The target is a DUF6894 family protein from Sphingomonas.

Target sequence: MSRYYFHREGAGDTSDPAGAELPDDGAVREWAKREALILGIEQIRQQGRLVLGSRVTVTDEDGAEVARVCVGDAIEVHE

Starting binder sequence: MTKEEAKETFKEIYELIKNGEFEEMRDLALDAGDELENSDVELLQYALIGYSLANFYDLVKNGEETEEDRENFKFAVRATKSLINQ

Predicted starting complex, target first:
Amino acid sequence: MSRYYFHREGAGDTSDPAGAELPDDGAVREWAKREALILGIEQIRQQGRLVLGSRVTVTDEDGAEVARVCVGDAIEVHE
Amino acid sequence: MTKEEAKETFKEIYELIKNGEFEEMRDLALDAGDELENSDVELLQYALIGYSLANFYDLVKNGEETEEDRENFKFAVRATKSLINQ
Repeated sequence: MSRYYFHREGAGDTSDPAGAELPDDGAVREWAKREALILGIEQIRQQGRLVLGSRVTVTDEDGAEVARVCVGDAIEVHE
Repeated sequence: MTKEEAKETFKEIYELIKNGEFEEMRDLALDAGDELENSDVELLQYALIGYSLANFYDLVKNGEETEEDRENFKFAVRATKSLINQ
């Protein structure tokens, strides 16, 4: 269990002061995907449009970036 | 709403898009978004797609759509097609 922080970037940056305790890298990626989907939904509801460059950037307790998920990549498109 | 019900709903949305019935698409997509916005990650992606489709219709209706909004709509349609075929 380590603490990770999920920051919103691209269309008005918002830091994550609380973070979440997660057990492994798979859980971190899943949580980041969820946060990116929520970001996109909130952009539409609050700002009236989605910004493609928006993303969730994940840092550890040392401030090191360990993951990055764009809103558009959070949807699993398979061709 | 279950995963199967969401998939069936988005099949209907996709048919409405193909048929050019965009007002009906908007209403169904918005209702789907509202129902799914608090779901787990698998269903939450449907909520985002639904809101994106409905929002684009509203932007076009108001004359406010940009090229970026059009590209977002194209992605949302492609994502709809992908998810209903899984």

All structures and outcomes here are computed by a structural model and remain unverified by experiment.

## Round 1: V41L

Binder V41, on helix 3, rests against target K33 and R34. Could you tell me whether V41L improves predicted affinity?

No, predicted affinity is steady, so the starting design remains the current lead. Leucine keeps both contacts and reaches target E30, which suggests that this charged patch tolerates a little extra length without rewarding it.

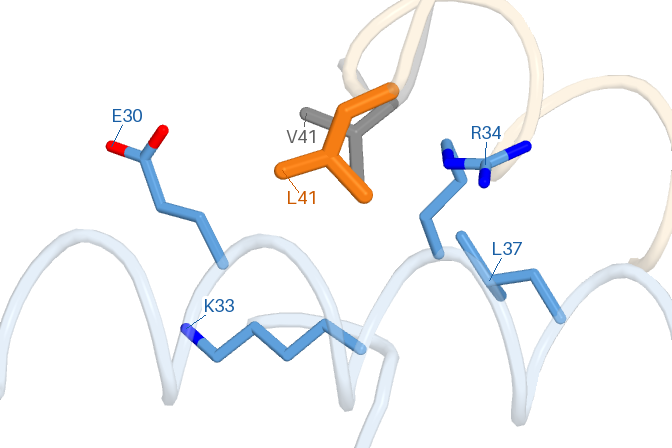
V41L beside target E30, K33, R34 and L37, with the old side chain gray, the new one orange and the target blue. Only one of the repeated predictions is pictured each time, with dashes for its possible hydrogen bonds; some don't hold up in repeat predictions, and the text doesn't count them.

## Round 2: Q45H

Binder Q45, on helix 3, touches target L37 and hydrogen-bonds to the backbone of target E76. If we make Q45H, do we lose predicted affinity?

Yes, modelled affinity falls, and Q45 stays. Histidine keeps L37 but loses the hydrogen bond, while binder F75 loses target V77. The rigid ring probably cannot reach polar partners as flexible glutamine does.

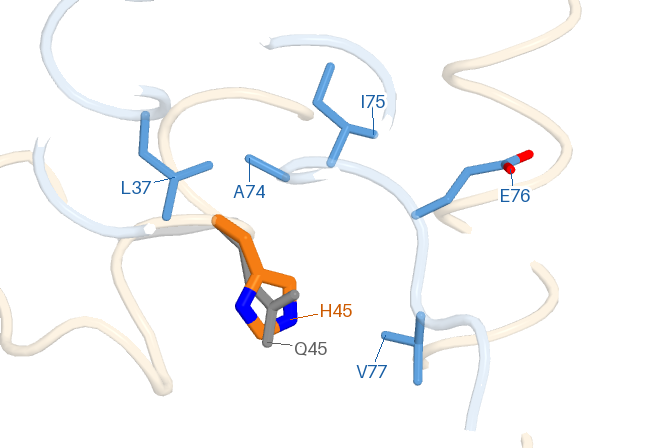
Q45H with target L37, I75 and E76.

## Round 3: L48F

Binder L48, on helix 3, sits among target L37, G40, I41 and I75. What do you predict L48F does to complex formation?

Complex formation is predicted to be favoured, and this becomes the current lead. Phenylalanine keeps those neighbours and adds target L50 and V71, apparently filling a hydrophobic pocket more completely. Nearby, binder Q45 trades target L37 and E76 for a hydrogen bond to target K33, and binder V41 gains target E30.

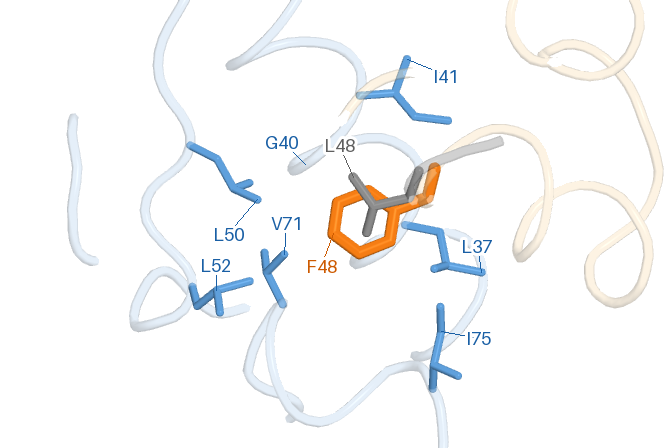
L48F among target L37, G40, I41, L50, V71 and I75.

## Round 4: V41W

Binder V41 now touches target E30, K33 and R34. Does V41W improve predicted affinity?

No, predicted affinity drops sharply, and V41 stays. Tryptophan retains only R34, and binder Q45 loses its hold on K33. Since leucine was tolerated, the large indole ring probably exceeds the room available.

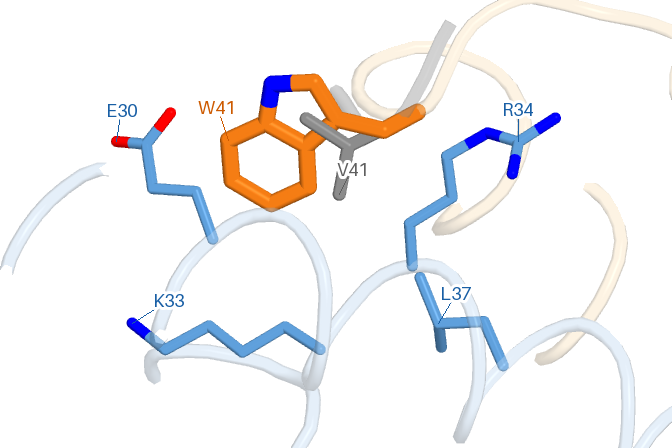
V41W beside target E30, K33 and R34.

## Round 5: E64D

Binder E64, in the loop before helix 4, only grazes target R49. Does making E64D cost predicted affinity?

No, modelled affinity is kept, and the current lead is unchanged. Aspartate grazes R49 too. With the charge preserved and so little contact, side-chain length seems unimportant.

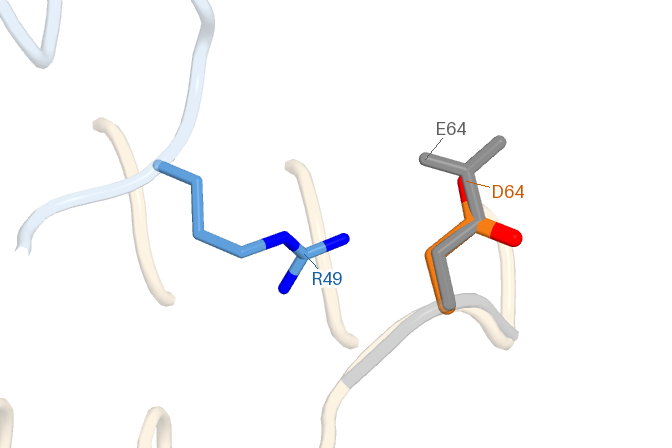
E64D near target R49.

## Round 6: F75Y

Binder F75, on helix 4, lies against target L52, G72 and V77. How would you expect F75Y to affect complex formation?

Complex formation is predicted to be favoured, making L48F/F75Y the current lead. Tyrosine keeps G72 and V77, exchanges L52 for target D73, and hydrogen-bonds to the backbone of target I75. The added hydroxyl probably suits this loop, whose backbone offers polar partners alongside surfaces for the ring.

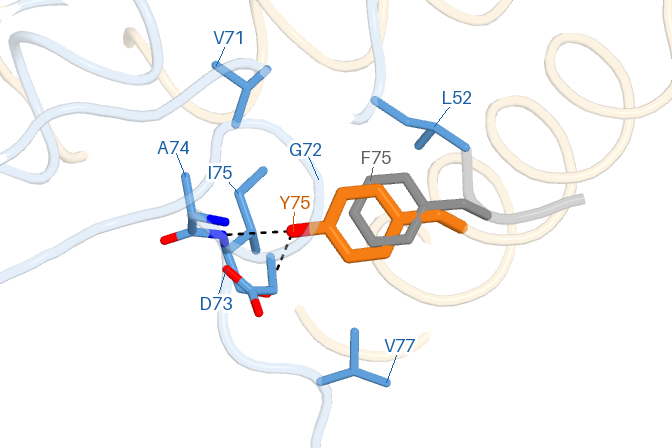
F75Y with target L52, G72, D73, I75 and V77.

## Round 7: A79V

Binder A79, on helix 4, touches target I75. Can you tell me whether A79V raises predicted affinity?

No, computed affinity holds steady, and A79 stays. Valine still touches I75, but binder L83 loses that contact and binder Y75 loses target V77. The extra bulk may simply displace packing that neighbours already supplied.

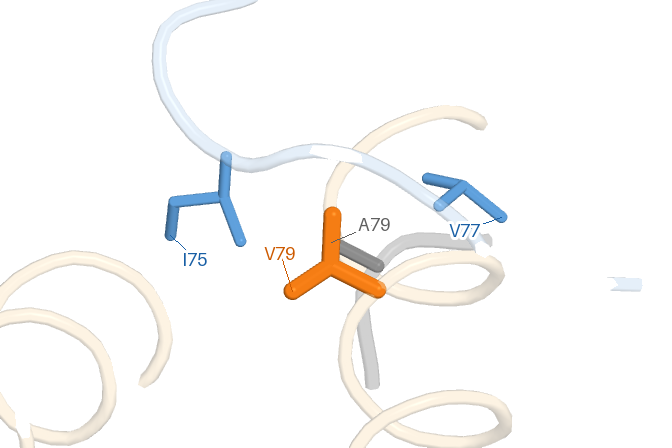
A79V beside target I75 and V77.

## Round 8: Y75L

Binder Y75 contacts target G72, D73 and V77 and hydrogen-bonds to the target I75 backbone. If we make Y75L, does predicted affinity suffer?

Yes, predicted affinity falls steeply, and Y75 stays. Leucine merely brushes target I75. Binder Q45 shifts to hydrogen-bond with the backbone of target A74 and I75, but this apparently cannot replace tyrosine's ring and hydroxyl.

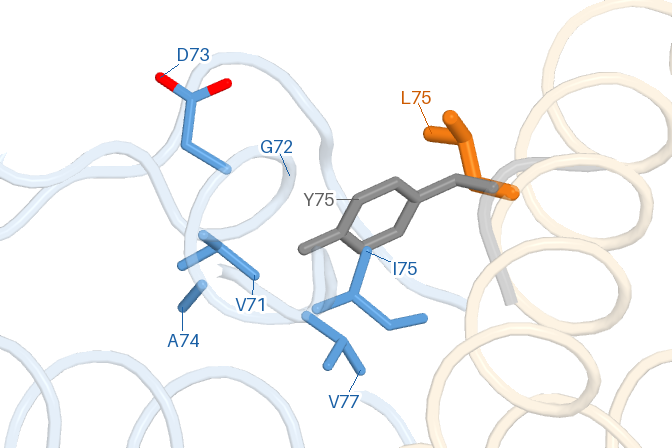
Y75L with target G72, D73, A74, I75 and V77.

## Round 9: Y75H

Binder Y75 lies along the target loop from G72 to V77, bonded to its backbone. What do you predict for complex formation with Y75H?

Complex formation is predicted to be strongly disfavoured, so tyrosine is retained. Histidine makes only faint contact with target G72, I75 and V77, and binder S82 and L83 also lose packing. Although aromatic and polar, it is probably too short to span the site.

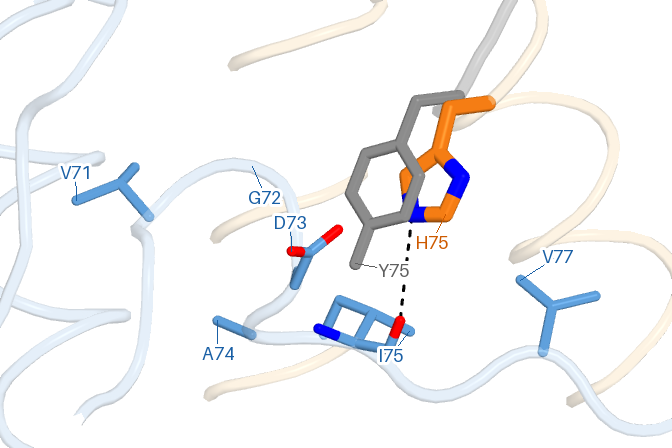
Y75H with target G72, I75 and V77.

## Round 10: N55K

Binder N55, on helix 3, touches target I44 and hydrogen-bonds to the backbone of target G48. Does N55K improve predicted affinity?

No, modelled affinity is about the same, and N55 stays. Lysine keeps I44 but gives up the hydrogen bond, suggesting that this bond is dispensable.

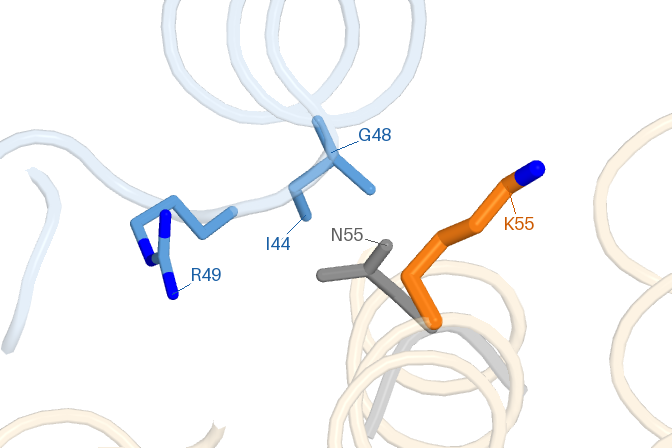
N55K near target I44, G48 and R49.

## Round 11: N55D

Binder N55 still meets target I44 and the G48 backbone. Do we lose predicted affinity with N55D?

Yes, predicted affinity falls, and the current lead stands. Aspartate keeps I44 and loses the hydrogen bond, while binder L44 loses target R34. Lysine lost the same bond harmlessly, so the likelier cause is a negative charge close to a hydrophobic side chain and backbone oxygens.

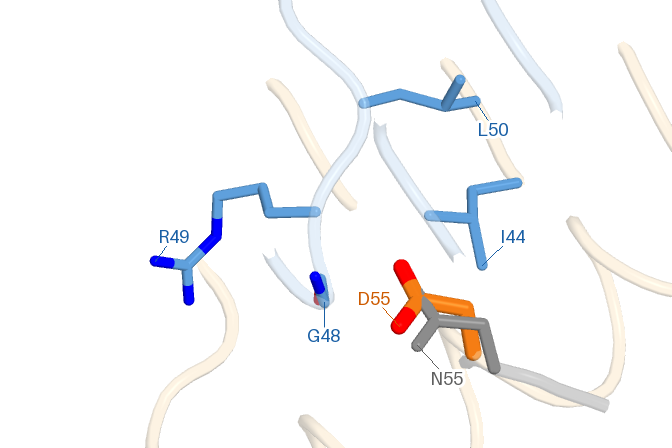
N55D near target I44, G48, R49 and L50.

## Round 12: Y75M

Binder Y75 touches target G72, D73 and V77, with a hydrogen bond to target I75. What should Y75M do to complex formation?

Complex formation is predicted to be heavily disfavoured, and Y75 stays. Methionine keeps only G72, and binder S82 loses its hydrogen bond to target H78. Length and flexibility seem a poor replacement for a flat ring with a polar tip.

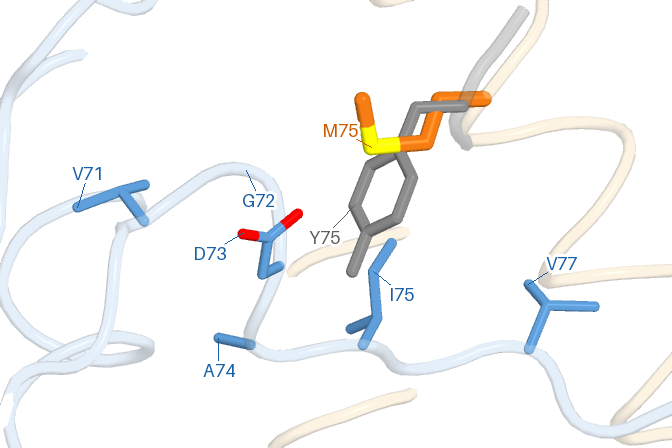
Y75M with target G72, D73, I75 and V77.

## Round 13: Y75V

Binder Y75 again starts against target G72, D73, V77 and the I75 backbone. Would Y75V improve predicted affinity?

No, computed affinity drops, and the current lead is unchanged. Valine just skims target I75 and E76, and binder Q45 rearranges as it did with leucine. Lost packing and hydrogen bonding probably account for the drop, though the contacts do not explain why it is smaller than with leucine, histidine or methionine.

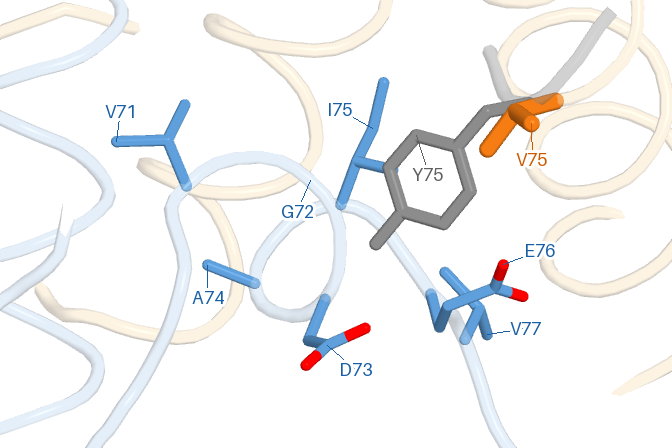
Y75V with target G72, I75, E76 and V77.

## Round 14: F48V

Binder F48 is surrounded by target L37, G40, I41, L50, V71 and I75. If we make F48V, is predicted affinity lost?

Yes, predicted affinity falls sharply, and F48 stays. Valine reaches only L37 and I41, and binder L44 loses target R34 and I38. The short side chain probably leaves much of the pocket empty.

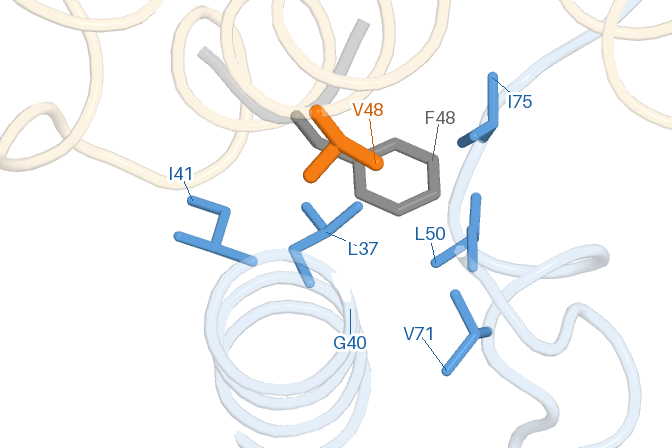
F48V among target L37, G40, I41, L50, V71 and I75.

## Round 15: R78E

Binder R78, on helix 4, rests on target V77 and forms a salt bridge with target E79. What is your prediction for complex formation with R78E?

Complex formation is predicted to be disfavoured, so R78 stays. Glutamate loses the salt bridge and hardly meets V77. Reversing the charge likely turns attraction to E79 into repulsion.

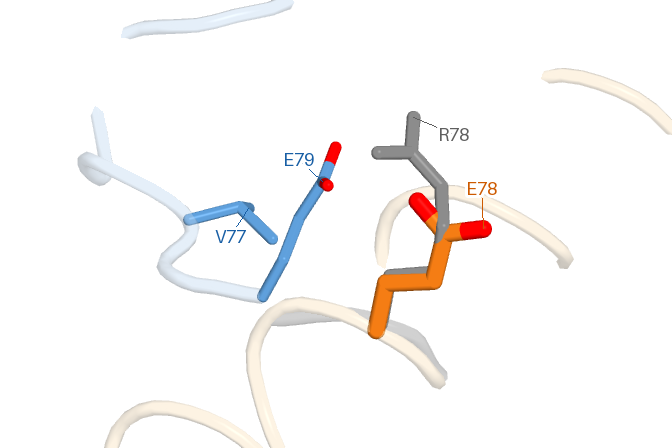
R78E beside target V77 and E79.

## Round 16: S82G

Binder S82, on helix 4, touches target V77 and hydrogen-bonds to the backbone of target H78. Could S82G improve predicted affinity?

No, modelled affinity drops steeply, and S82 stays. Glycine makes no lasting contact with the target. Removing serine probably releases the target's tail, and glycine may also loosen the binder's helix.

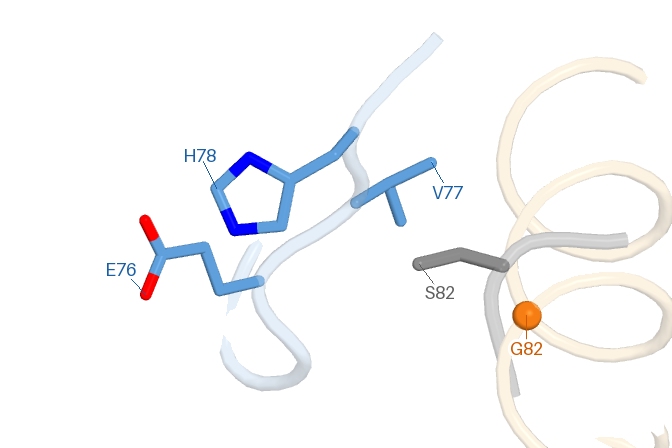
S82G beside target E76, V77 and H78.

## Round 17: F48A

Binder F48 spans from target L37, G40 and I41 to L50, V71 and I75. Does F48A cost us predicted affinity?

Yes, predicted affinity falls a long way, and phenylalanine is retained. Alanine touches only I41, and binder I49 loses target I75. As with valine, an underfilled pocket is the likely cause.

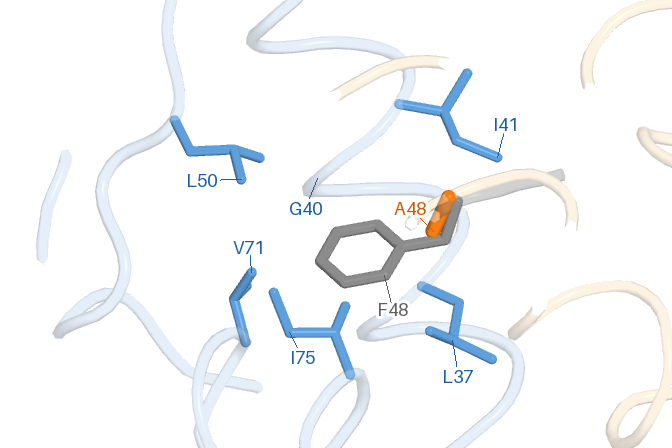
F48A among target L37, G40, I41, L50, V71 and I75.

## Round 18: F48I

Binder F48 occupies the pocket lined by target L37, G40, I41, L50, V71 and I75. How do you expect complex formation to respond to F48I?

Complex formation is predicted to be strongly disfavoured, and F48 stays. Isoleucine keeps L37, G40, I41 and I75 but, like the original leucine, misses L50 and V71. Hydrophobicity alone seems insufficient without the ring's reach.

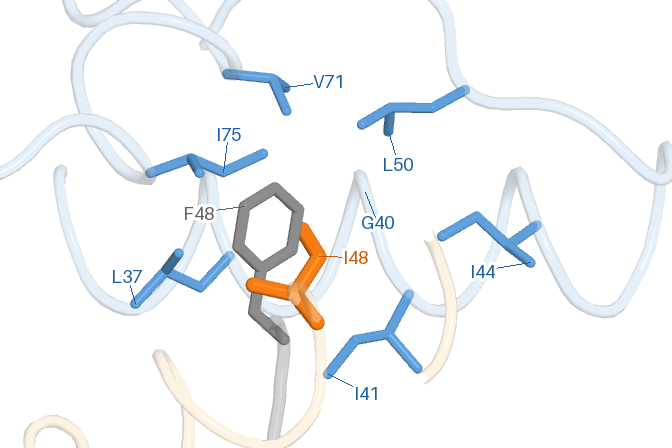
F48I among target L37, G40, I41, L50, V71 and I75.

## Round 19: T66A

Binder T66, in the loop before helix 4, lightly brushes target R49. Would you say T66A improves predicted affinity?

No, computed affinity is steady, and T66 stays. Alanine has no persistent target contact, so threonine's glancing one probably contributes little.

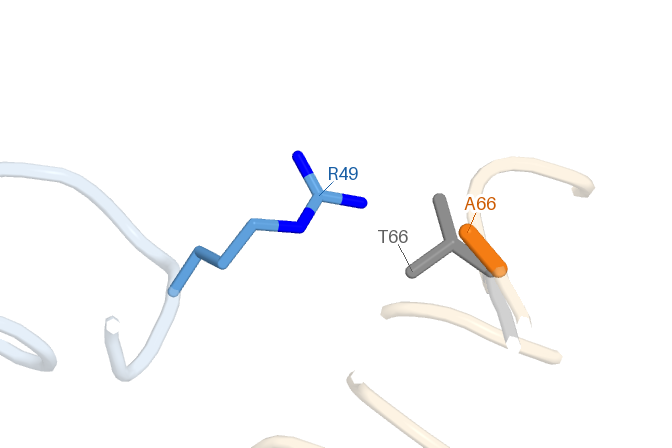
T66A near target R49.

## What the predictions favour

The best design is L48F/F75Y, predicted to bind far better than the starting design, with a confidently modelled interface.

Final binder sequence: MTKEEAKETFKEIYELIKNGEFEEMRDLALDAGDELENSDVELLQYAFIGYSLANFYDLVKNGEETEEDRENFKYAVRATKSLINQ

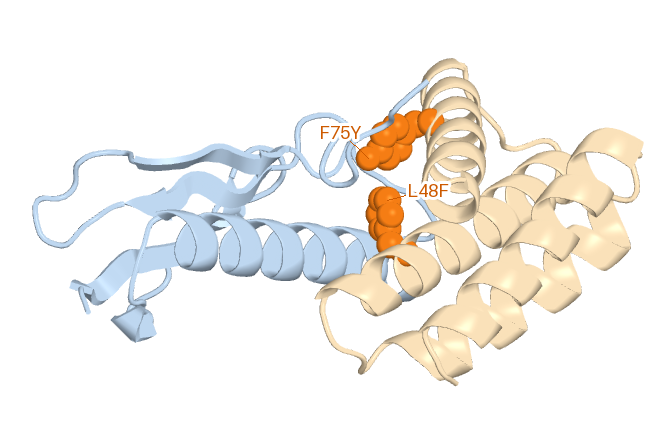
The final complex, with the target pale blue, the binder pale orange and the side chains that differ from the start as orange spheres.

The predictions favour aromatic anchors on binder helices 3 and 4. Position 48 prefers phenylalanine, which reaches target L50 and V71 within the hydrophobic pocket. Position 75 prefers tyrosine, which lies along the target's G72 to V77 loop and bonds to its backbone. Every other side chain tried at either position is predicted to do worse.

Around these anchors, the model favours glutamine over histidine at binder position 45, a positive arginine at 78 facing target E79, and serine at 82 for the target H78 backbone. Binder L44, I49, Y51 and L83 supply further hydrophobic packing, and binder E37 and D69 pair with target R45 and R49, although none of these was varied.

Modest substitutions at binder positions 41, 64, 66 and 79, or lysine at 55, change little in the predictions. What they advise against is shrinking either anchor, tryptophan at 41, a negative charge at 55 or 78, and glycine at 82.